Engineer: The target is a MurNAc-LAA domain-containing protein from Actinomycetes, and the binder is a 91-residue miniprotein.

Target sequence: MSGKRIIIDPGRGGADHGLITQGPAGPISEGDVLWDLASRLEGRMSAIGMETFLSRPANRSPSDAERAATANAVGADLMISLRCETQASPSANGVASFHFGNSHGSVSTIGRNLADFIQREVVARTGLRDCRTHGRTWDLLRLTRMPTVQVDIGYITNPHDREMLVSTQTRDAIAEGILAAVKRLYLLGKNDRPTGTFTFAELLAHELSVERASRLGGS

Starting binder: MDKNELLKLISKIEVKVMYMDGDEPKKAKKFIKALEKFLKIVEKSDELSEEKKEKIKEIAKKYKEKMTKNPEKFDELLEELIEEIEEVLYE

Predicted starting complex, target first:
């Protein structure tokens, strides 16, 4: 994955903390959950040779347009936005992913494929309700110059989805899944391991095997 | 709310209702109620012209009628509604 530039966009930030709930070590905000998830993903991506960027520092909540401008300024190859949903009804639940697309045939083909891979990995690892992928044209998706996926990872107002989101083990699994989805976009074939079954150690081992084959093919 | 926030709001209402438990008549009833709340937000927008606000109200009325007549087409009608609202917002 050397040479890939990935921007990770944790939603919320700073005073825009979102819903506050109880985590294993005490109170935790939606913003803290998303920041922590972004950090887990950033670490894994960096370990396999990606150059990673965050759309914001810990203490700010930029607009969607500002987040897109940051992605464009760093010249990222992909943007992955990590969000939660909230609803007044506590029964609303599930995960959905969004890519650029409209009904007039304008679609980010790479964004759609990445959204599909991320969606499948997250569902497989968490068991969240599958609310599928959707093409949309809002600012984050329209204004970015690279394929962009927004993942709405559960409804933090739903007790089950909230339990998943505040679990550090589940956030690790989501980070592994998103990494597997990115590798599927670039390197993995149809004959590679099934969705939801790659561990980080296996993804790293696959990366090393691809690099070795490339050196031998180039010699 | 600006046009970006309004589009996100109606699109997220769509996803919530489309994937809730229940049959299409129940989903249509829930969505119509949420659409009425959405229209109140549209009316209060400082960034939309009165012309755009009227177009969005007309679209909402049209799709409430279509959903009432054909609740079994709820998913299809909902995607059409979102598309029409998007066209007005970004016109």
């Amino acid at each position: 994955m050397s040479g890939k530039r990935i921007i990770i966009d944790p939603g919320r930030g700073g005073a825009d903390h979102g819903l506050i709930t109880q985590g294993p070590a005490g109170p935790i905000s939606e913003g803290d959950v998303l920041w922590d998830l972004a950090s887990r993903l950033e670490g894994r991506m960096s370990a396999i040779g990606m150059e990673t960027f965050l759309s914001r520092p810990a203490n700010r909540s930029p607009s969607d347009a500002e987040r897109a401008a940051t992605a464009n300024a760093v010249g990222a190859d992909l943007m992955i936005s990590l969000r939660c949903e909230t609803q007044a009804s506590p029964s609303a639940n599930g995960v959905a992913s969004f890519h650029f697309g409209n009904s007039h045939g304008s679609v980010s083909t790479i964004g759609r494929n990445l959204a599909d891979f991320i969606q499948r990995e997250v569902v497989a690892r968490t068991g969240l309700r599958d609310c599928r992928t959707h093409g949309r044209t809002w600012d984050l998706l329209r204004l970015t110059r690279m394929p962009t996926v927004q993942v709405d990872i559960g409804y933090i107002t739903n007790p089950h989805d909230r339990e998943m989101l505040v679990s550090t083990q589940t956030r690790d699994a989501i980070a592994e899944g998103i990494l597997a989805a990115v590798k599927r976009l670039y390197l993995l074939g149809k004959n590679d391991r099934p969705t939801g079954t790659f561990t980080f150690a296996e993804l790293l081992a696959h990366e090393l095997s691809v690099e070795r084959a490339s050196r031998l093919g180039g010699s | 709310m600006d046009k970006n926030e309004l589009l996100k709001l109606i699109s997220k209402i769509e996803v919530k209702v489309m994937y809730m438990d229940g049959d299409e008549p129940k989903k249509a009833k829930k969505f119509i109620k949420a659409l009425e709340k959405f229209l109140k937000i549209v009316e209060k927008s400082d960034e939309l012209s009165e012309e755009k606000k009227e177009k969005i109200k007309e679209i909402a009325k049209k799709y409430k009628e279509k959903m009432t007549k054909n609740p079994e087409k709820f998913d299809e009608l909902l995607e059409e509604l979102i598309e029409e609202i998007e066209e007005v917002l970004y016109e």

What does the site look like?

Analyst: It spans helices, strands and loops. The binder's first helix lies against the target's Phe98, His134 and Trp138, among charged residues such as Asp64, Glu85 and Arg136. Its fourth helix reaches the target's Ser103, His104, Thr137 and Arg142. All structures and outcomes here are computed predictions, untested by experiment. Each variant is made from, and compared with, the best design so far, the incumbent.

Engineer: Binder Asp75, in the fourth helix, has no steady contact with the target. What does Asp75Glu do?

Analyst: It scores above the starting design and becomes the incumbent. Glutamate keeps the charge and adds a methylene group, but it makes no lasting contact in this comparison either, so the contacts leave the gain unexplained.

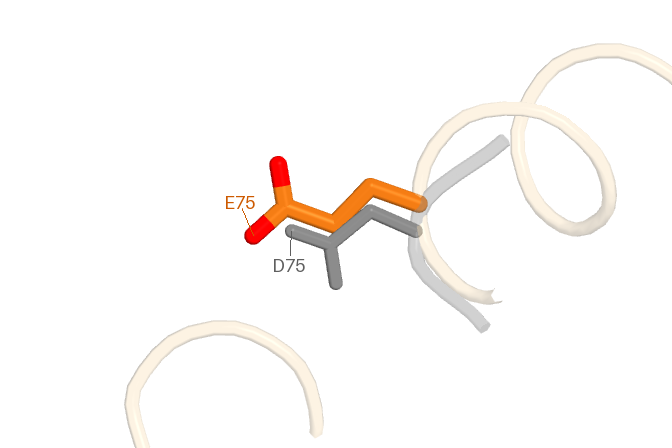
Asp75Glu, with the old side chain gray and the new one orange; target residues, blue in close-ups, are too distant to appear here. Only one of the repeated predictions is pictured each time, with dashes for its possible hydrogen bonds; a bond that most other predictions lack is treated as absent in the text.

Engineer: In the first helix, binder Asn4 rests against the target's Asp139 and hydrogen-bonds to its backbone and to Asp64. How does Asn4Tyr fare?

Analyst: Predicted affinity falls sharply. The binder can no longer be placed reliably on the target. A bulky ring probably cannot fit where the small amide makes its hydrogen bonds.

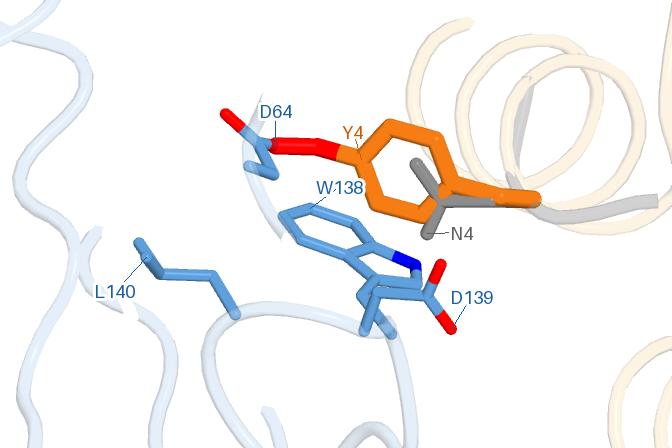
Asn4Tyr, with the target's Asp64, Trp138, Asp139 and Leu140.

Engineer: What about Glu87Gln, where the binder's fourth helix hydrogen-bonds to the target's His104?

Analyst: It is predicted to be harmless, with no gain, so Glu87 stays. Glutamine only grazes His104, and binder Ser11 and Glu79 lose their polar links to the target's Arg136. The bond to His104 appears to be dispensable.

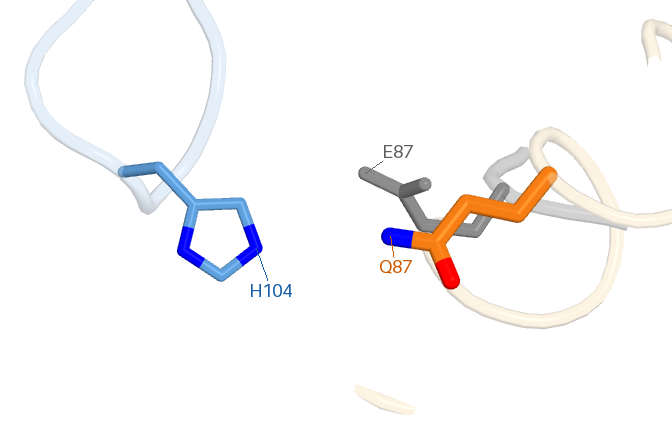
Glu87Gln beside the target's His104.

Engineer: Suppose binder Asn4, with its bonds to the target's Asp64 and the Asp139 backbone, takes the replacement Asn4Glu?

Analyst: That variant scores far below the incumbent. Glutamate keeps the backbone bond and lies against the target's Trp138 and Asp139, but it brings a negative charge close to both aspartates. Repulsion is a likely cost. Taken with the tyrosine result, this suggests a spot suited to a compact, neutral, polar side chain.

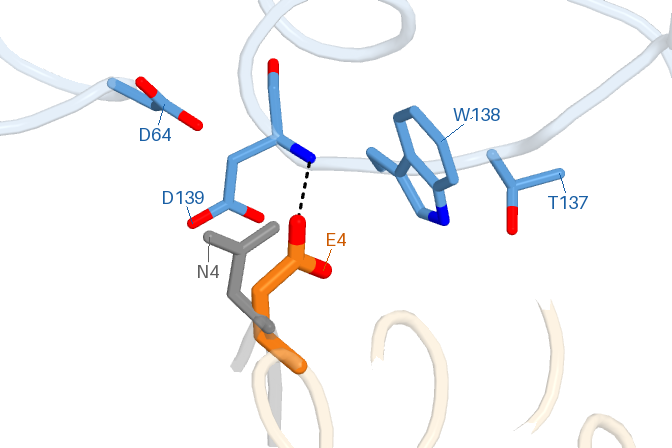
Asn4Glu among the target's Asp64, Thr137, Trp138 and Asp139.

Engineer: A turn along the helix, binder Lys8 forms a salt bridge with the target's Asp64, leans on Trp138 and sits near the like-charged Arg83. What happens with Lys8Arg?

Analyst: By the model, it is less likely to bind. Arginine has the same partners, while binder Lys16 loses touch with the target's Ala92. The broader charged group may sit less comfortably beside Arg83, but the contacts offer no clear explanation.

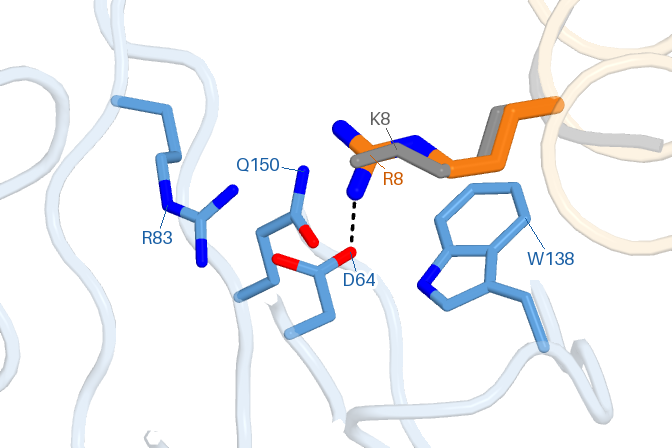
Lys8Arg, with the target's Asp64, Arg83, Trp138 and Gln150.

Engineer: Binder Lys12, also in the first helix, lies against the target's Glu85 and forms a salt bridge with it. And Lys12Met?

Analyst: The replacement is predicted to be harmful. Methionine still touches Glu85 and also reaches the target's Phe98 and Trp138, but it cannot form the salt bridge. The added nonpolar contact apparently does not repay the loss of a polar partner for Glu85.

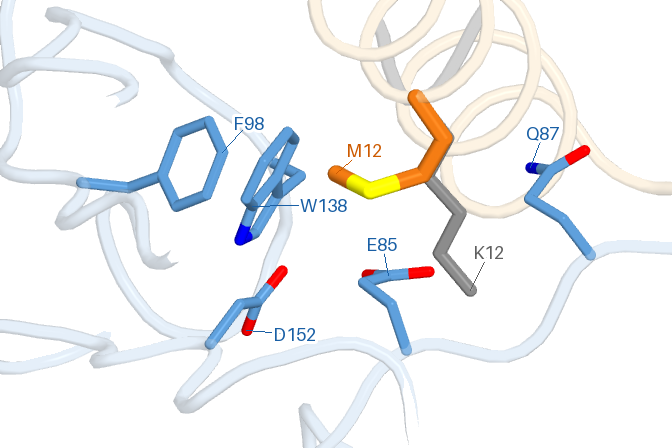
Lys12Met near the target's Glu85, Phe98, Trp138 and Asp152.

Engineer: Its neighbour, binder Ser11, nestles against the target's Arg136 and Trp138 and hydrogen-bonds to the arginine. How does Ser11Ile compare?

Analyst: It is far less likely to bind, by the model, and no dependable bound arrangement emerges. Isoleucine removes the hydroxyl and adds a branched hydrocarbon, which probably crowds those two large target side chains.

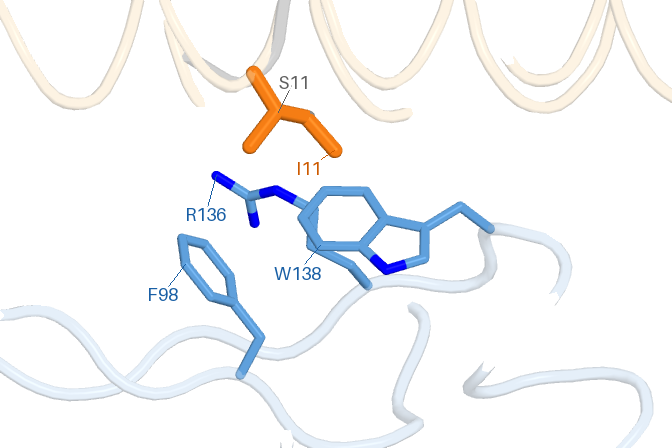
Ser11Ile laid onto the incumbent's pose, with the target's Phe98, Arg136 and Trp138.

Engineer: At the end of the first helix, binder Tyr19 contacts the target's Cys131, Arg132 and His134. It hydrogen-bonds to the Cys131 backbone, and its own backbone bonds to the target's Arg129. What comes of Tyr19Asp?

Analyst: Predicted affinity falls steeply. Aspartate keeps the Arg129 bond, touches Cys131 and gains a salt bridge with Arg132, but loses His134 and the bond to Cys131. Contacts also rearrange around the target's His104 and Arg136, where binder Glu79 loses its salt bridge. A new charge pair seems a poor substitute for the ring's broad surface and reach.

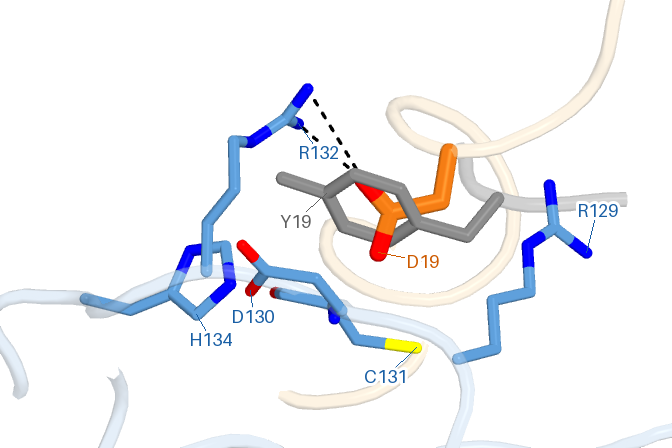
Tyr19Asp, with the target's Arg129, Cys131, Arg132 and His134.

Engineer: And Tyr19Glu, which puts a longer acid in place of that ring against the target's Cys131, Arg132 and His134?

Analyst: It scores below the incumbent. Glutamate instead touches the target's Ala92 and Arg129. Binder Val15 comes away from the target's Phe98 and His134, and binder Ser11 loses its bond to Arg136. Both acids give up the ring's packing, which suggests that tyrosine helps seat this end of the helix.

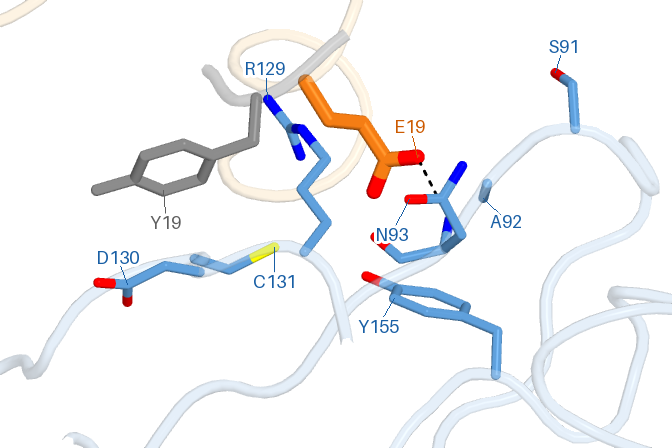
Tyr19Glu, with the target's Ala92, Arg129, Cys131 and Tyr155.

Engineer: Lys8Tyr exchanges the binder lysine that pairs with the target's Asp64 and lies on Trp138 for an uncharged ring. What is the prediction?

Analyst: It scores about level with the incumbent, which keeps Lys8. Tyrosine retains the Trp138 contact and hydrogen-bonds to the target's Gln150, while binder Lys12 gains a salt bridge with the target's Asp152. These contacts, and the removal of a positive charge near Arg83, may offset the lost pairing with Asp64.

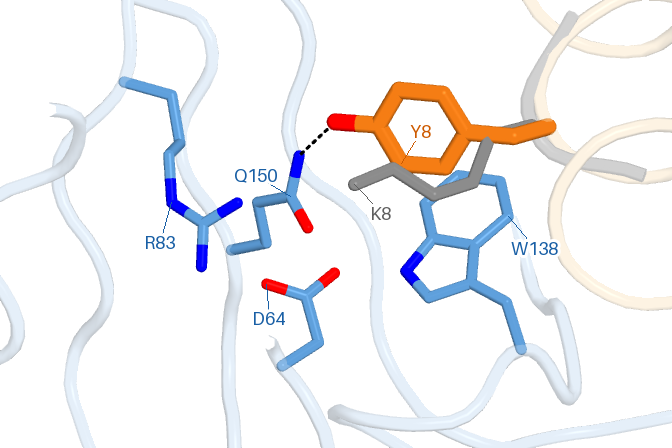
Lys8Tyr among the target's Asp64, Arg83, Trp138 and Gln150.

Engineer: Back at binder Ser11, against the target's Arg136 and Trp138, what does Ser11Leu do?

Analyst: It is predicted to be very harmful, and the binder's placement again becomes uncertain. Leucine branches farther from the backbone than isoleucine, so the shared problem is probably bulk, the missing hydrogen bond, or both.

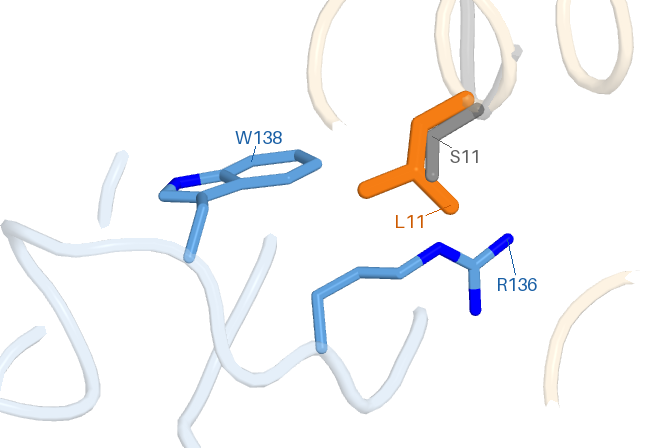
Ser11Leu laid onto the incumbent's pose, beside the target's Arg136 and Trp138.

Engineer: Binder Tyr90, near the end of the fourth helix, rests on the target's Arg142. Does Tyr90Phe matter?

Analyst: Predicted affinity hardly moves, and Tyr90 stays. Phenylalanine rests on Arg142 too, so the contact seems to come from the ring, with little need for the hydroxyl.

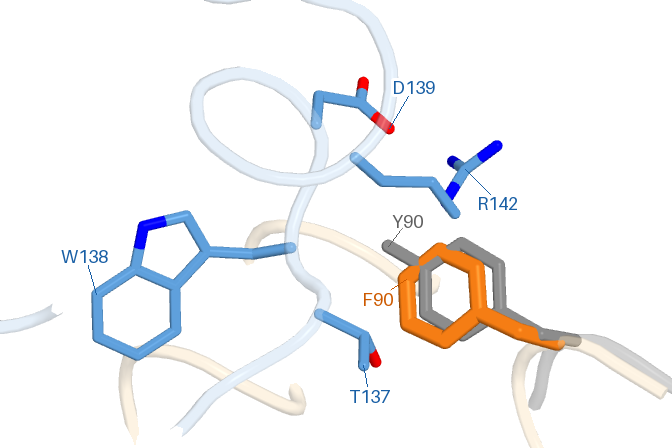
Tyr90Phe, with the target's Thr137, Trp138, Asp139 and Arg142.

Engineer: In the same helix, binder Glu83 touches the target's Ser103 and hydrogen-bonds to it. How about Glu83Asp?

Analyst: Predicted affinity rises, and this variant, which also carries Glu75, becomes the incumbent. Aspartate stays against Ser103, though without a steady hydrogen bond in this comparison. A shorter side chain may fit more easily against that target loop, but no added contact accounts for the gain.

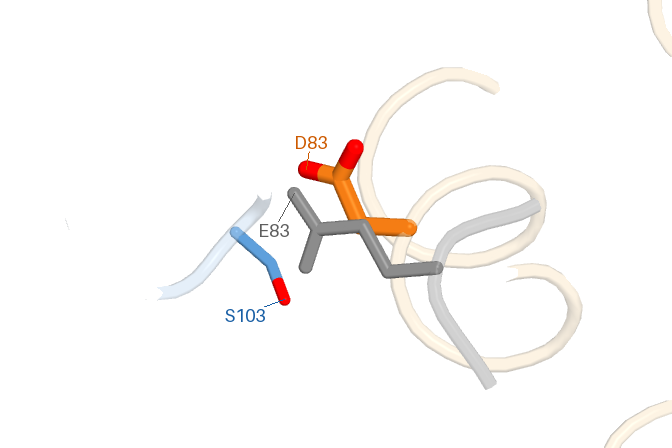
Glu83Asp next to the target's Ser103.

Engineer: Binder Ile82 lies against the target's Arg136, and the new Asp83 against Ser103. What if Ile82Leu and Asp83Asn come together?

Analyst: The pair is predicted to be harmless but brings no advantage, so neither is kept. Each new residue touches the same partner as before. Binder Tyr19 loses its bond to the target's Cys131, and salt bridges from binder Glu75 and Glu79 to the target's Arg132 and Arg136 disappear. Length may matter more than charge at position 83, although the paired replacement leaves that uncertain.

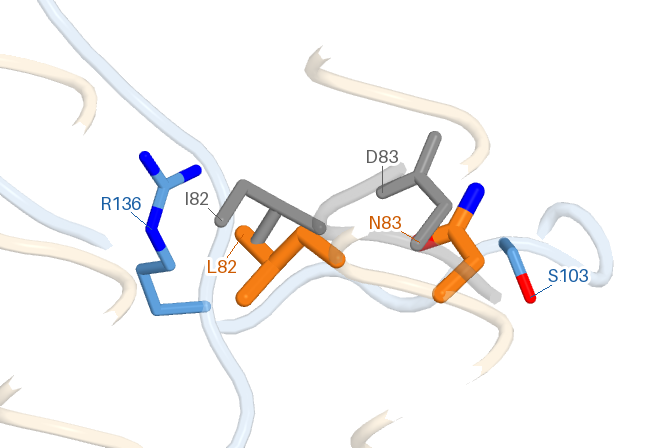
Ile82Leu and Asp83Asn, with the target's Ser103 and Arg136.

Engineer: In the first helix, binder Leu7 contacts the target's Trp138, and binder Val15 sits on the target's Phe98 and His134. What do Leu7Ala and Val15Ile do together?

Analyst: This variant scores far above the incumbent and takes its place. Alanine only brushes Trp138, while isoleucine keeps both of valine's partners. Binder Lys12 trades its salt bridge with the target's Glu85 for a hydrogen bond to the Thr86 backbone. Binder Asn4 picks up its bond to the target's Asp64 again, binder Asp83 reaches Asn102, and binder Lys16 loses its bond to Gln87. Isoleucine may fill the aromatic patch more fully, and alanine may let the helix settle beside Trp138, but neither replacement can be credited alone.

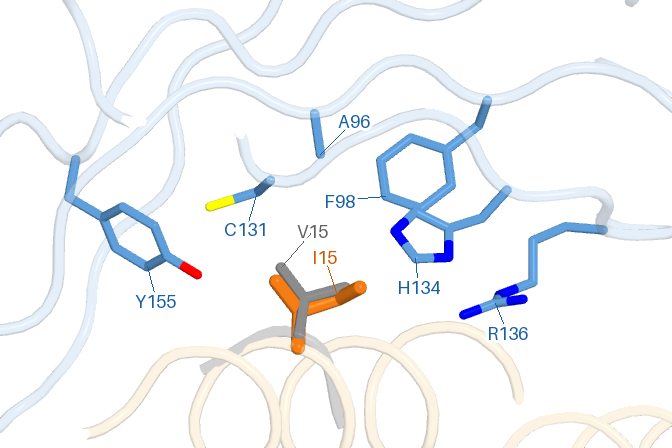
Val15Ile, with the target's Ala96, Phe98, His134 and Tyr155.

Engineer: Binder Lys8 still meets the target's Asp64 and Trp138, and binder Lys12 now meets Glu85 and Thr86. What is the effect of Lys8Ile with Lys12Leu?

Analyst: By the model, that variant is much less likely to bind. The binder shifts on the target, and neither new residue holds a contact. These branched hydrocarbons probably lack the reach and polar tips that this stretch favors, though the loss cannot be divided between them.

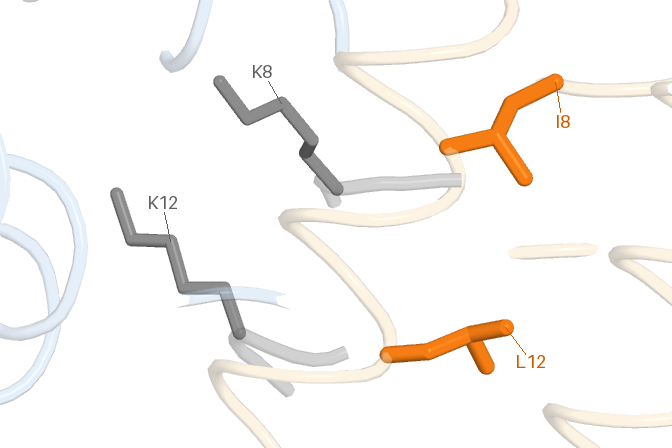
Lys8Ile and Lys12Leu, with the old binder laid onto the new pose and no target residue near enough to draw.

Engineer: Which design is best overall?

Analyst: The one carrying Leu7Ala, Val15Ile, Asp75Glu and Glu83Asp. It scores far above the start, and its interface is predicted with confidence.

Its sequence: MDKNELAKLISKIEIKVMYMDGDEPKKAKKFIKALEKFLKIVEKSDELSEEKKEKIKEIAKKYKEKMTKNPEKFEELLEELIDEIEEVLYE

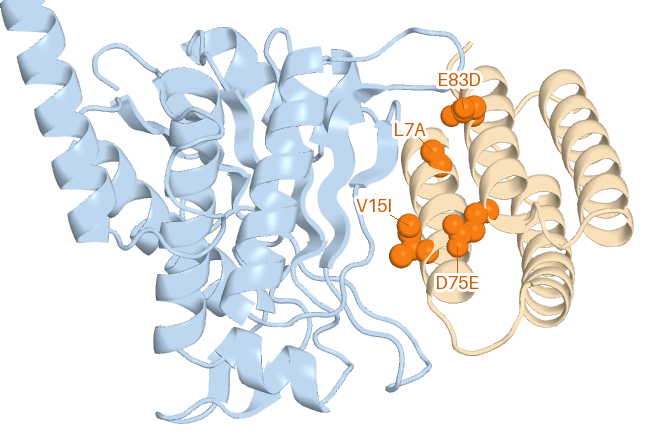
The whole final complex, with the target pale blue, the binder pale orange and the side chains that differ from the start as orange spheres.

Engineer: What does this target want from a binder?

Analyst: Along the binder's first helix, the predictions favor a compact, neutral amide at position 4, facing the target's Asp64 and Asp139, and a small hydrogen-bonding residue at 11, against Arg136 and Trp138. They favor isoleucine at 15, on the target's Phe98 and His134, in combination with alanine at 7, and tyrosine at 19, against Cys131 and Arg132. Binder positions 8 and 12 suit long side chains with polar tips: lysine or tyrosine at 8, and lysine at 12.

On the fourth helix, they favor glutamate at 75 and a short polar residue at 83, which in the final complex meet the target's Arg132 and Ser103 respectively. Binder Glu79 pairs with the target's Arg136, and binder Glu86 bonds to Thr137 and Trp138, though no variant tests either. Binder positions 87 and 90 tolerate conservative replacements.

The predictions disfavor bulk or negative charge at binder position 4, arginine at 8, larger hydrocarbons at 11, acids at 19, and nonpolar side chains at 12, whether alone or together with one at 8.